# Fitting an antibody to a bacterial cold-shock domain protein

A surface built from strands and short loops, with aromatic and aliphatic side chains lying among charged ones, poses a chemical problem. A binder has to cover the greasy parts while compensating the polar groups that it takes out of water. Here that surface belongs to a cold-shock domain (CSD) protein from an unclassified Bdellovibrionales bacterium, and the binder is an antibody Fv.

Target sequence: MKIPIKIAFRDFSPTDAVVLQIRERADKLEQFFHQITSCRITVGKAHRKHHKGNLYYARIDITVPGEEIVVGNCHDFDGAHGDVYVALRDSFAIAQRQLQDYVRRRRVRTHLKERAGPLHGRVTQLLWDDRGAFGFIRSMDNRDFYFHSNSLVNADFDRLQVGVEVRFSEELGEEGPQASTVELAHPKLHRPAPAA

Starting antibody: VH: EVKLEESGGGLVQPGGSMKLSCAASGFAFSEFAMDWVRQSPEKGLEWVAEIESESLNYATNYAESVKGRFTISRDDSRSVVYLQMNNLKPEDTGIYYCTGQDLTYWGQGTTLTVSS VL: DIVLTQSPASLAVSLGQRATISCRASESIKFYGTYFLNWFQQKAGQPPKFLIYAGSNLKSGVPARFSGSGSGTDFSLIIHPVEEDDTAVYFCQQSRRMPPTFGGGTKLEIK

In silico complex, binder last:
Amino acid sequence: MKIPIKIAFRDFSPTDAVVLQIRERADKLEQFFHQITSCRITVGKAHRKHHKGNLYYARIDITVPGEEIVVGNCHDFDGAHGDVYVALRDSFAIAQRQLQDYVRRRRVRTHLKERAGPLHGRVTQLLWDDRGAFGFIRSMDNRDFYFHSNSLVNADFDRLQVGVEVRFSEELGEEGPQASTVELAHPKLHRPAPAA
Amino acid sequence: EVKLEESGGGLVQPGGSMKLSCAASGFAFSEFAMDWVRQSPEKGLEWVAEIESESLNYATNYAESVKGRFTISRDDSRSVVYLQMNNLKPEDTGIYYCTGQDLTYWGQGTTLTVSS
Amino acid sequence: DIVLTQSPASLAVSLGQRATISCRASESIKFYGTYFLNWFQQKAGQPPKFLIYAGSNLKSGVPARFSGSGSGTDFSLIIHPVEEDDTAVYFCQQSRRMPPTFGGGTKLEIK
């Protein structure tokens, strides 16, 4: 499900190319950060008296559980630029970094506090490559999660089957959702080793 | 050995109802999601519905074309999955396959014909 | 929904030769370097049989003369050498996005 995204422009008329790039970058954030509940992007011209020509800023306001992340404040933002695409790139890079920090802070906080129950899903693929053994989990809300065999805590990877149920913790990986602390829901049941 | 055996297909008039059953054996049925997939000459293979295990709260998903008309269910004590089909349309005609373990195991299929 | 387009619709190949079946996805099905593309074989009067997962990985019991490849949105099933028993319809299927979808099938006949 896509989050609500609002785009506003101040003191200039955007091209279709600018609008498309904003949507592409926002879609990438949504793919990586399921915690986002709303996203507002404001792109405008900087109102500095000492500058000639066009300086652009891109402000990004992101709502996540428990806080709001704001990037690119127009009066304090060092990222104003003569090229609107550079301003967009820079603001979205900062937003991504702050979202990563938010996810890390929530995980530290959960570790220090009584936590909510784990996520649930089933294993959908079991694979091997140069990175070693890894797999994918489909959660109950139909999201895909990557996991490395090192995240498996109560069984050997060799004994997993596609379709088995797992409990796991969500974290952000390099390419999107990743699972940690992966546990078989039914560890007593015998299963043949994967891949004979 | 894994076995999936569908039953309950037949001829039904448009607007009618039919309930399919699939008896499963040879695997830990209660631990795995089950699906229905149908096949027709016009549309080929088409996923219809899935139901998760009890540990995943028997959560269900449906193809948009059947949502609101079809209901998937399961009885873990009997190792049977069901598909209740209401308000049937001619485009629902086809062979219905019961599948398990993320499309790994397939039954032989049962044929549904929706025609006047 | 992700549309999978297979080509050719039918193919006749001499015994012992190479068969190549193509599948094109309407959008990316990649996640963490893995393509969520599967291949199935269906012989006349039988249900589909799962052959290949994640683009190139053979299911247990599938002969090594079957292989899968691809990148981006373009995928191939390769059978070499083709045997008499390979007469069937072959389907690609994606599992990246709900609903799972299938290609239209490719009929392989042995001359």

The structures and the changes in binding described here all come from computation, not experiment. Residues are numbered sequentially along each chain, rather than by an antibody scheme.

At the outset, the heavy chain sets three acidic residues, E50, E52 and D102, around target R122, while the light chain gathers aromatic rings around target F136. Each round edits the working design, the best so far, and is compared with it.

## Round 1: light-chain F36M

Light-chain F36M comes out far behind in the prediction and is dropped. The original phenylalanine, in CDR-L1, rests against target F136. With methionine there is no reliable model of the complex, so the new contacts are unknown. A flexible chain may be a poor substitute for a rigid ring facing another ring.

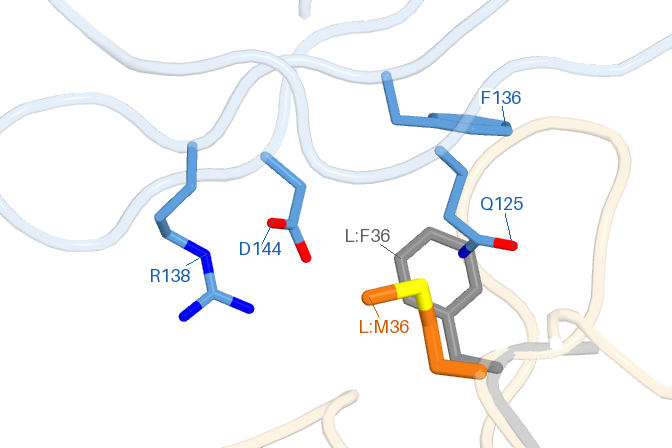
Light-chain F36M overlaid on the earlier pose near target Q125, F136, R138 and D144, with the old side chain gray, the new one orange and target residues blue. In every panel, a dashed line is a polar contact in that particular model; the text goes by what most predictions agree on, which may be fewer bonds.

## Round 2: heavy-chain E50Y

The prediction puts heavy-chain E50Y ahead, and it enters the working design. This CDR-H2 position gives up a salt bridge to target R122 and instead hydrogen-bonds to target N142. With heavy-chain E52 and D102 already serving that arginine, a third carboxylate may cost more in desolvation and repulsion than it repays.

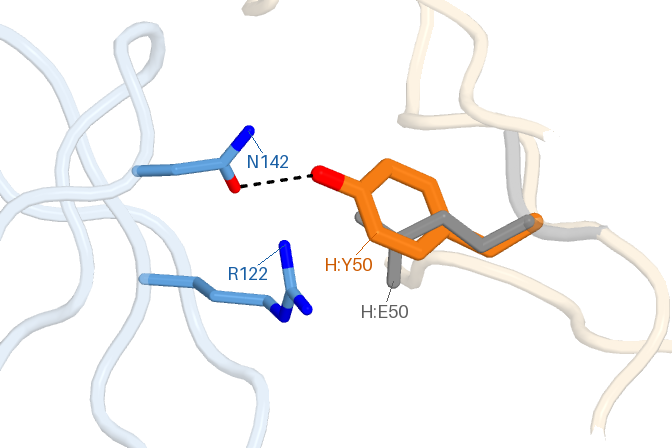
Heavy-chain E50Y with target R122 and N142.

## Round 3: light-chain Y32P

With light-chain Y32P, the design falls far behind in the prediction, so tyrosine stays. In CDR-L1, it lies against target F136, Y146 and the loop around E175, and hydrogen-bonds to the backbone of target E175 and G176. Its own backbone bonds to target R131 and E175. The variant yields no trustworthy pose, plausibly because proline removes the aromatic ring, the hydroxyl and the backbone NH at once.

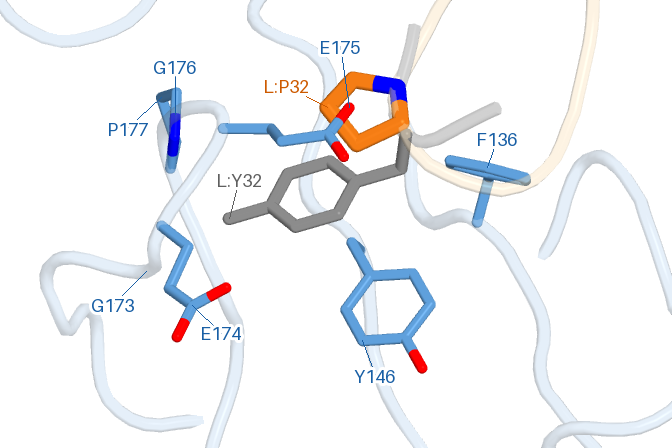
Light-chain Y32P placed on the earlier pose beside target F136, Y146 and G173 through P177.

## Round 4: heavy-chain A28P and light-chain R97K

Heavy-chain A28P with light-chain R97K comes out about level in the prediction, and neither is kept. These positions, in CDR-H1 and CDR-L3, have no lasting contact with the target before or after, which probably explains the indifference.

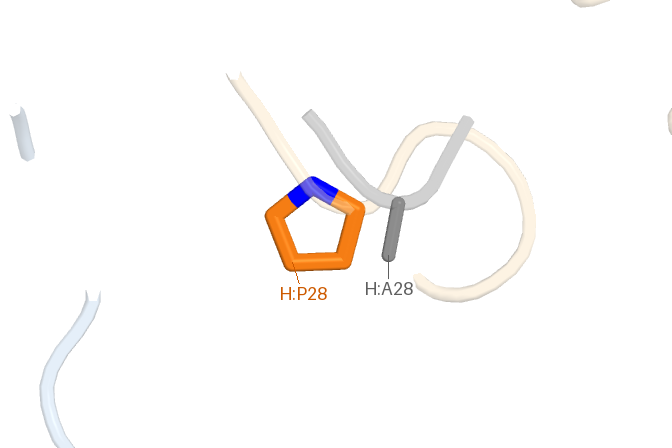
Heavy-chain A28P, with no target residue near enough to draw.

## Round 5: light-chain S95F

Light-chain S95F lands behind in the prediction and is set aside. This CDR-L3 residue keeps its backbone hydrogen bond to target R138, and the new ring adds packing against target Q125. The contacts alone do not explain the setback.

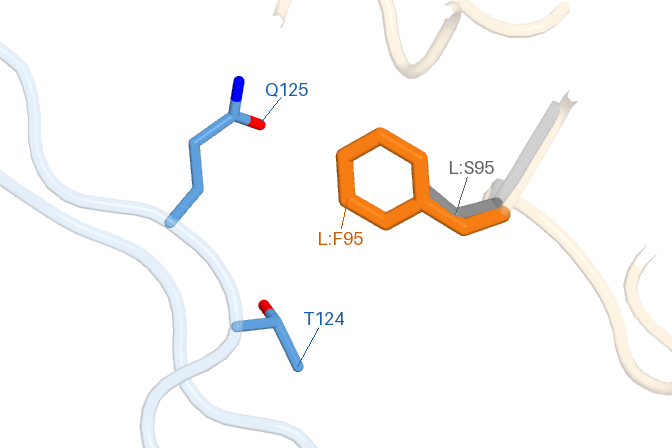
Light-chain S95F near target T124 and Q125.

## Round 6: heavy-chain L56Y

For heavy-chain L56Y, the predicted result is behind the working design, which keeps leucine. In CDR-H2, leucine sits against target H120, G121, M140 and E165. Tyrosine retains these neighbors and adds hydrogen bonds to the backbone of target G121 and R122.

Elsewhere, however, heavy-chain F32 loses target V164, and heavy-chain Q101 and D102 lose their contacts with target V162. The larger ring may shift the heavy chain, buying local bonds at the expense of the wider fit.

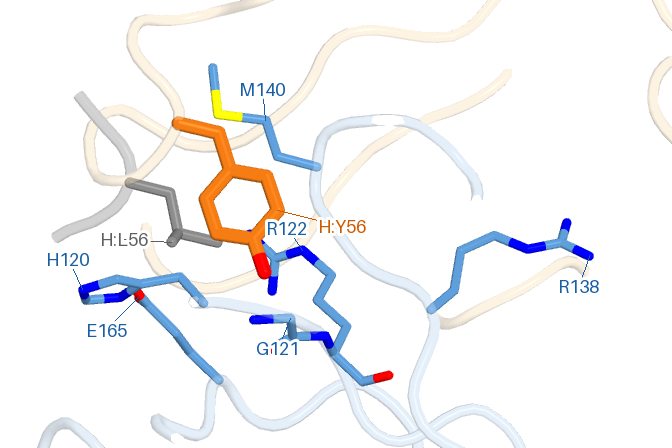
Heavy-chain L56Y among target H120, G121, R122, M140 and E165.

## Round 7: heavy-chain F32S and L56I

Together, heavy-chain F32S and L56I come out far behind in the prediction and are discarded. Serine removes the CDR-H1 ring that covers target G163 and V164, while isoleucine moves a branch closer to the backbone beside target M140. No dependable pose emerges, and the loss cannot be assigned to either edit.

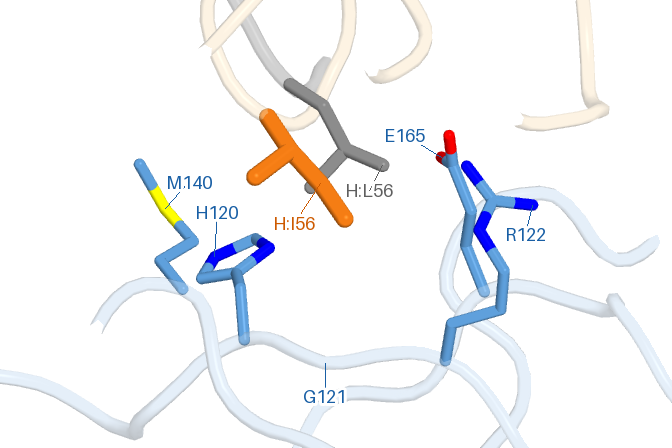
Heavy-chain L56I with target H120, G121, R122, M140 and E165.

## Round 8: heavy-chain E31H and E52I, light-chain F31Q

The prediction places heavy-chain E31H and E52I with light-chain F31Q far behind, and none is retained. Heavy-chain H31 keeps target L189 but loses H186. In place of the salt bridge, heavy-chain I52 only grazes target R122 and E165.

In CDR-L1, light-chain F31 lies against target F136, D144, F145 and P177. Glutamine keeps only the packing on F136, plus a hydrogen bond to the D144 backbone. Several regions thin out together, so any of these edits could contribute.

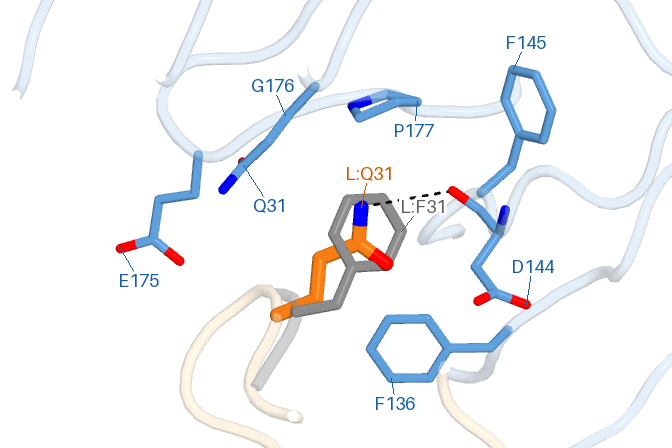
Light-chain F31Q near target F136, D144, F145 and P177.

## Round 9: light-chain F36L and K59I

Light-chain F36L and K59I finish behind in the prediction, leaving the working design unchanged. Position 59, in CDR-L2, stays clear of the target. Leucine 36 still touches target F136 and adds Q125, and a little packing appears elsewhere, but light-chain Y32 loses its bond to the backbone of target E175. Read alongside F36M, this suggests that position 36 prefers a ring, although K59I could share the blame.

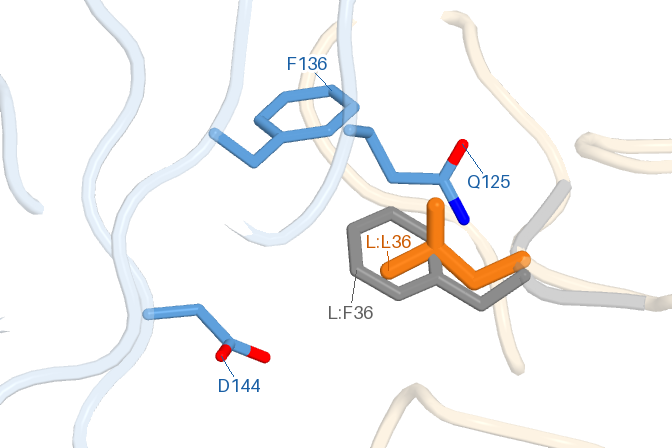
Light-chain F36L with target Q125, F136 and D144.

## Round 10: heavy-chain F32W, light-chain S60A and R96Y

Heavy-chain F32W with light-chain S60A and R96Y comes out behind in the prediction and goes no further. The antibody adopts a different pose. Heavy-chain W32 meets target R107 and H111 instead of G163 and V164. Light-chain Y96, in CDR-L3, contacts target R105, whereas the arginine forms a salt bridge with target D144. Light-chain position 60 makes no steady contact either way. Extra bulk or the lost charge pair could disfavor the original placement.

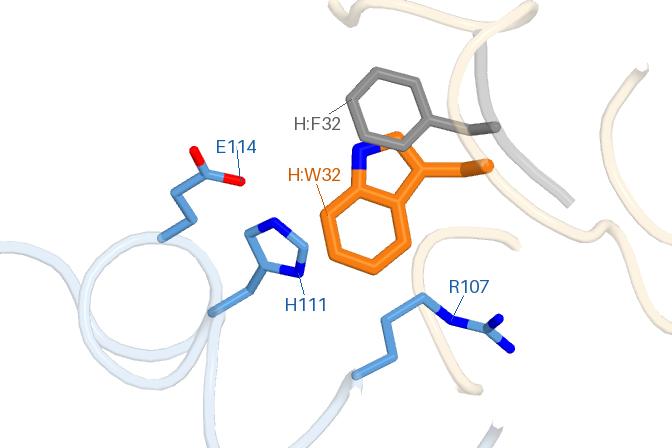
Heavy-chain F32W near target R107, H111 and E114, with the old binder overlaid on the new pose.

## Round 11: heavy-chain L56I and Q101N

Behind in the prediction is where heavy-chain L56I and Q101N end up, so both are dropped. Isoleucine loses target H120, while the shorter asparagine in CDR-H3 still hydrogen-bonds to the backbone of target V162. Leucine's shape may suit position 56 better, but these edits are not separated.

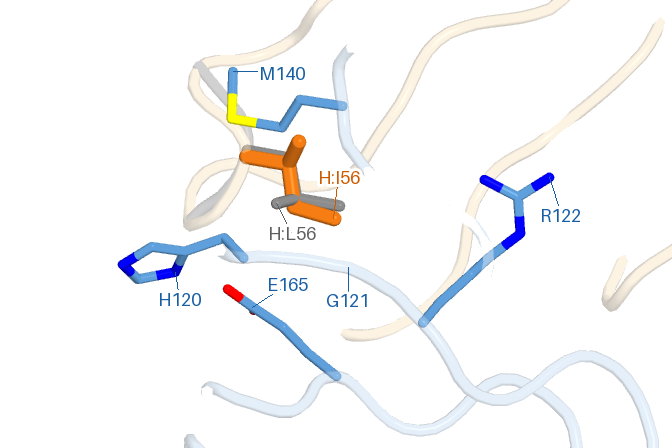
Heavy-chain L56I beside target H120, G121, M140 and E165.

## Round 12: heavy-chain E52W and light-chain T34S

Heavy-chain E52W with light-chain T34S comes out far ahead in the prediction, and both join the working design. Tryptophan trades the salt bridge for broad packing on target G121, R122, M140 and E165. An indole can lie along an arginine and reach surface that isoleucine cannot. Heavy-chain S53 also gains a backbone hydrogen bond to target E165, and heavy-chain D102 now packs against target R122.

In CDR-L1, serine keeps target F136 and releases L127, perhaps easing crowding. Either edit, or both, could account for the gain.

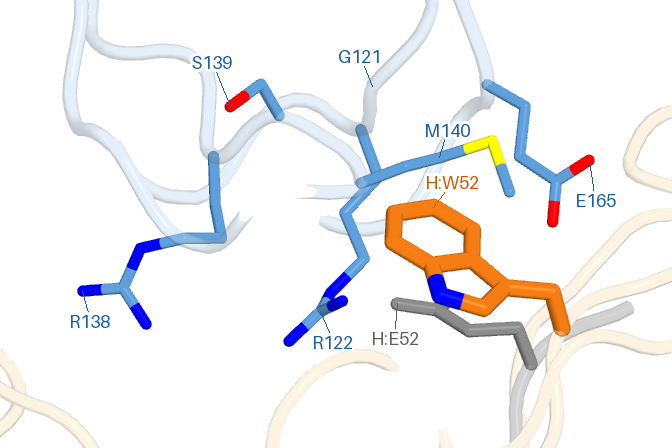
Heavy-chain E52W among target G121, R122, M140 and E165.

## Round 13: heavy-chain W52E and D102I, light-chain S95F

The prediction moves heavy-chain W52E and D102I with light-chain S95F ahead, and all three are carried forward. Heavy-chain E52 regains its salt bridge with target R122. In CDR-H3, I102 gives up its own bridge and settles against target T124, V162 and G163, a largely nonpolar patch that plausibly suits isoleucine. Light-chain F95 again packs on target Q125.

The hydrogen bonds reorganize too. Heavy-chain S53 switches from target E165 to R122, the backbone of heavy-chain E31 also bonds to R122, and heavy-chain Y50 loses its bond to target N142. Since S95F alone falls behind in round 5, its presence here need not mean that it helps.

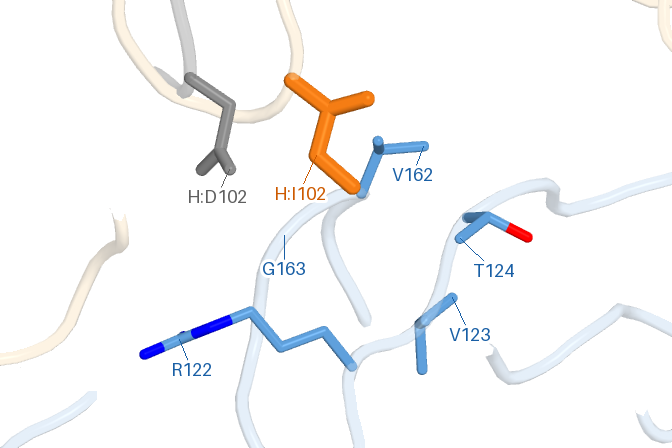
Heavy-chain D102I with target R122, T124, V162 and G163.

## Round 14: heavy-chain E54K

Heavy-chain E54K leaves the prediction essentially unchanged and is not adopted. Neither side chain at this CDR-H2 position holds a steady target contact, so the charge reversal probably plays out in solvent.

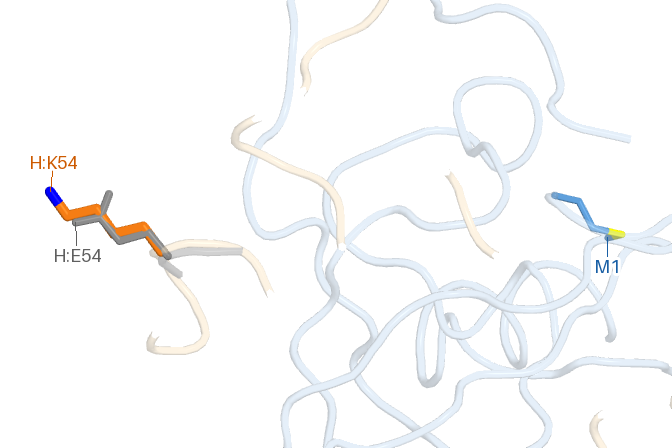
Heavy-chain E54K with target M1.

## Round 15: heavy-chain Y50E and light-chain F95S

Reverting heavy-chain Y50E and light-chain F95S gives a near tie in the prediction, so the working design stands. Heavy-chain Y50 by now only brushes target N142, and glutamate finds no steady partner. Light-chain S95 gives up target Q125 but keeps the backbone bond to R138, while light-chain Y32 loses its bond to the backbone of target E175. The two reversions may each matter little, or they may cancel.

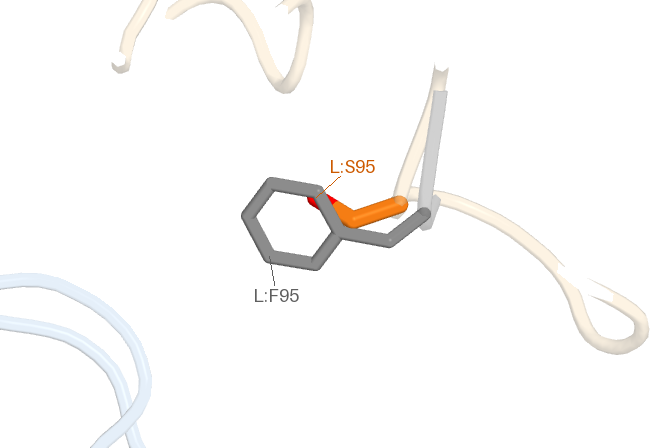
Light-chain F95S, with the old binder overlaid on the new pose and no target residue close enough to draw.

## What this target wants from a binder

The best design is the one from round 13, which carries heavy-chain E50Y and D102I and light-chain T34S and S95F. It comes out far ahead of the start in the prediction, with a confidently modelled interface.

Final antibody: VH: EVKLEESGGGLVQPGGSMKLSCAASGFAFSEFAMDWVRQSPEKGLEWVAYIESESLNYATNYAESVKGRFTISRDDSRSVVYLQMNNLKPEDTGIYYCTGQILTYWGQGTTLTVSS VL: DIVLTQSPASLAVSLGQRATISCRASESIKFYGSYFLNWFQQKAGQPPKFLIYAGSNLKSGVPARFSGSGSGTDFSLIIHPVEEDDTAVYFCQQFRRMPPTFGGGTKLEIK

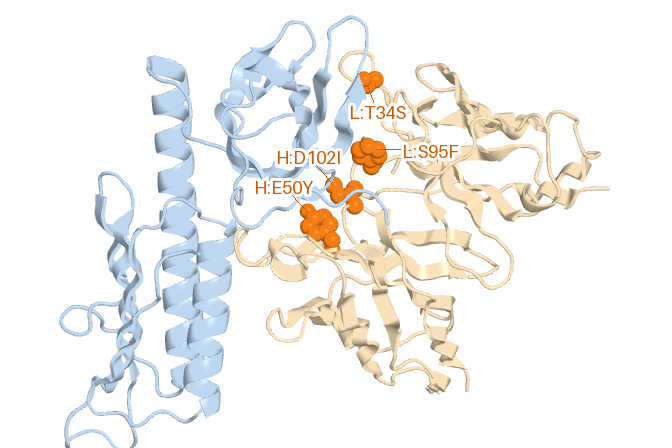
The whole final complex, with the target pale blue, the antibody pale orange and side chains that differ from the start as orange spheres.

The predictions favor aromatic cover around target F136. Light-chain Y32 and F36 have the clearest support, and light-chain F31 appears to belong with them. Small light-chain S34 fits alongside, and light-chain R96 supplies a positive partner for target D144.

On the heavy chain, they favor F32 over target G163 and V164, leucine at 56 beside target M140, and Q101 bonding to the backbone of target V162. Target R122 appears well served by one acidic partner plus neutral contacts: either heavy-chain E52 with a nonpolar I102, or D102 with an aromatic W52. Much of this evidence comes from combined edits, and heavy-chain Y50 and light-chain F95 look dispensable as a pair in the final setting.

The predictions discourage stripping rings from CDR-L1, placing a bulky tyrosine at heavy-chain 56, and crowding three acids around target R122. They also give little reason to edit residues that never reach the target, or to value a new contact without checking what the rest of the interface loses.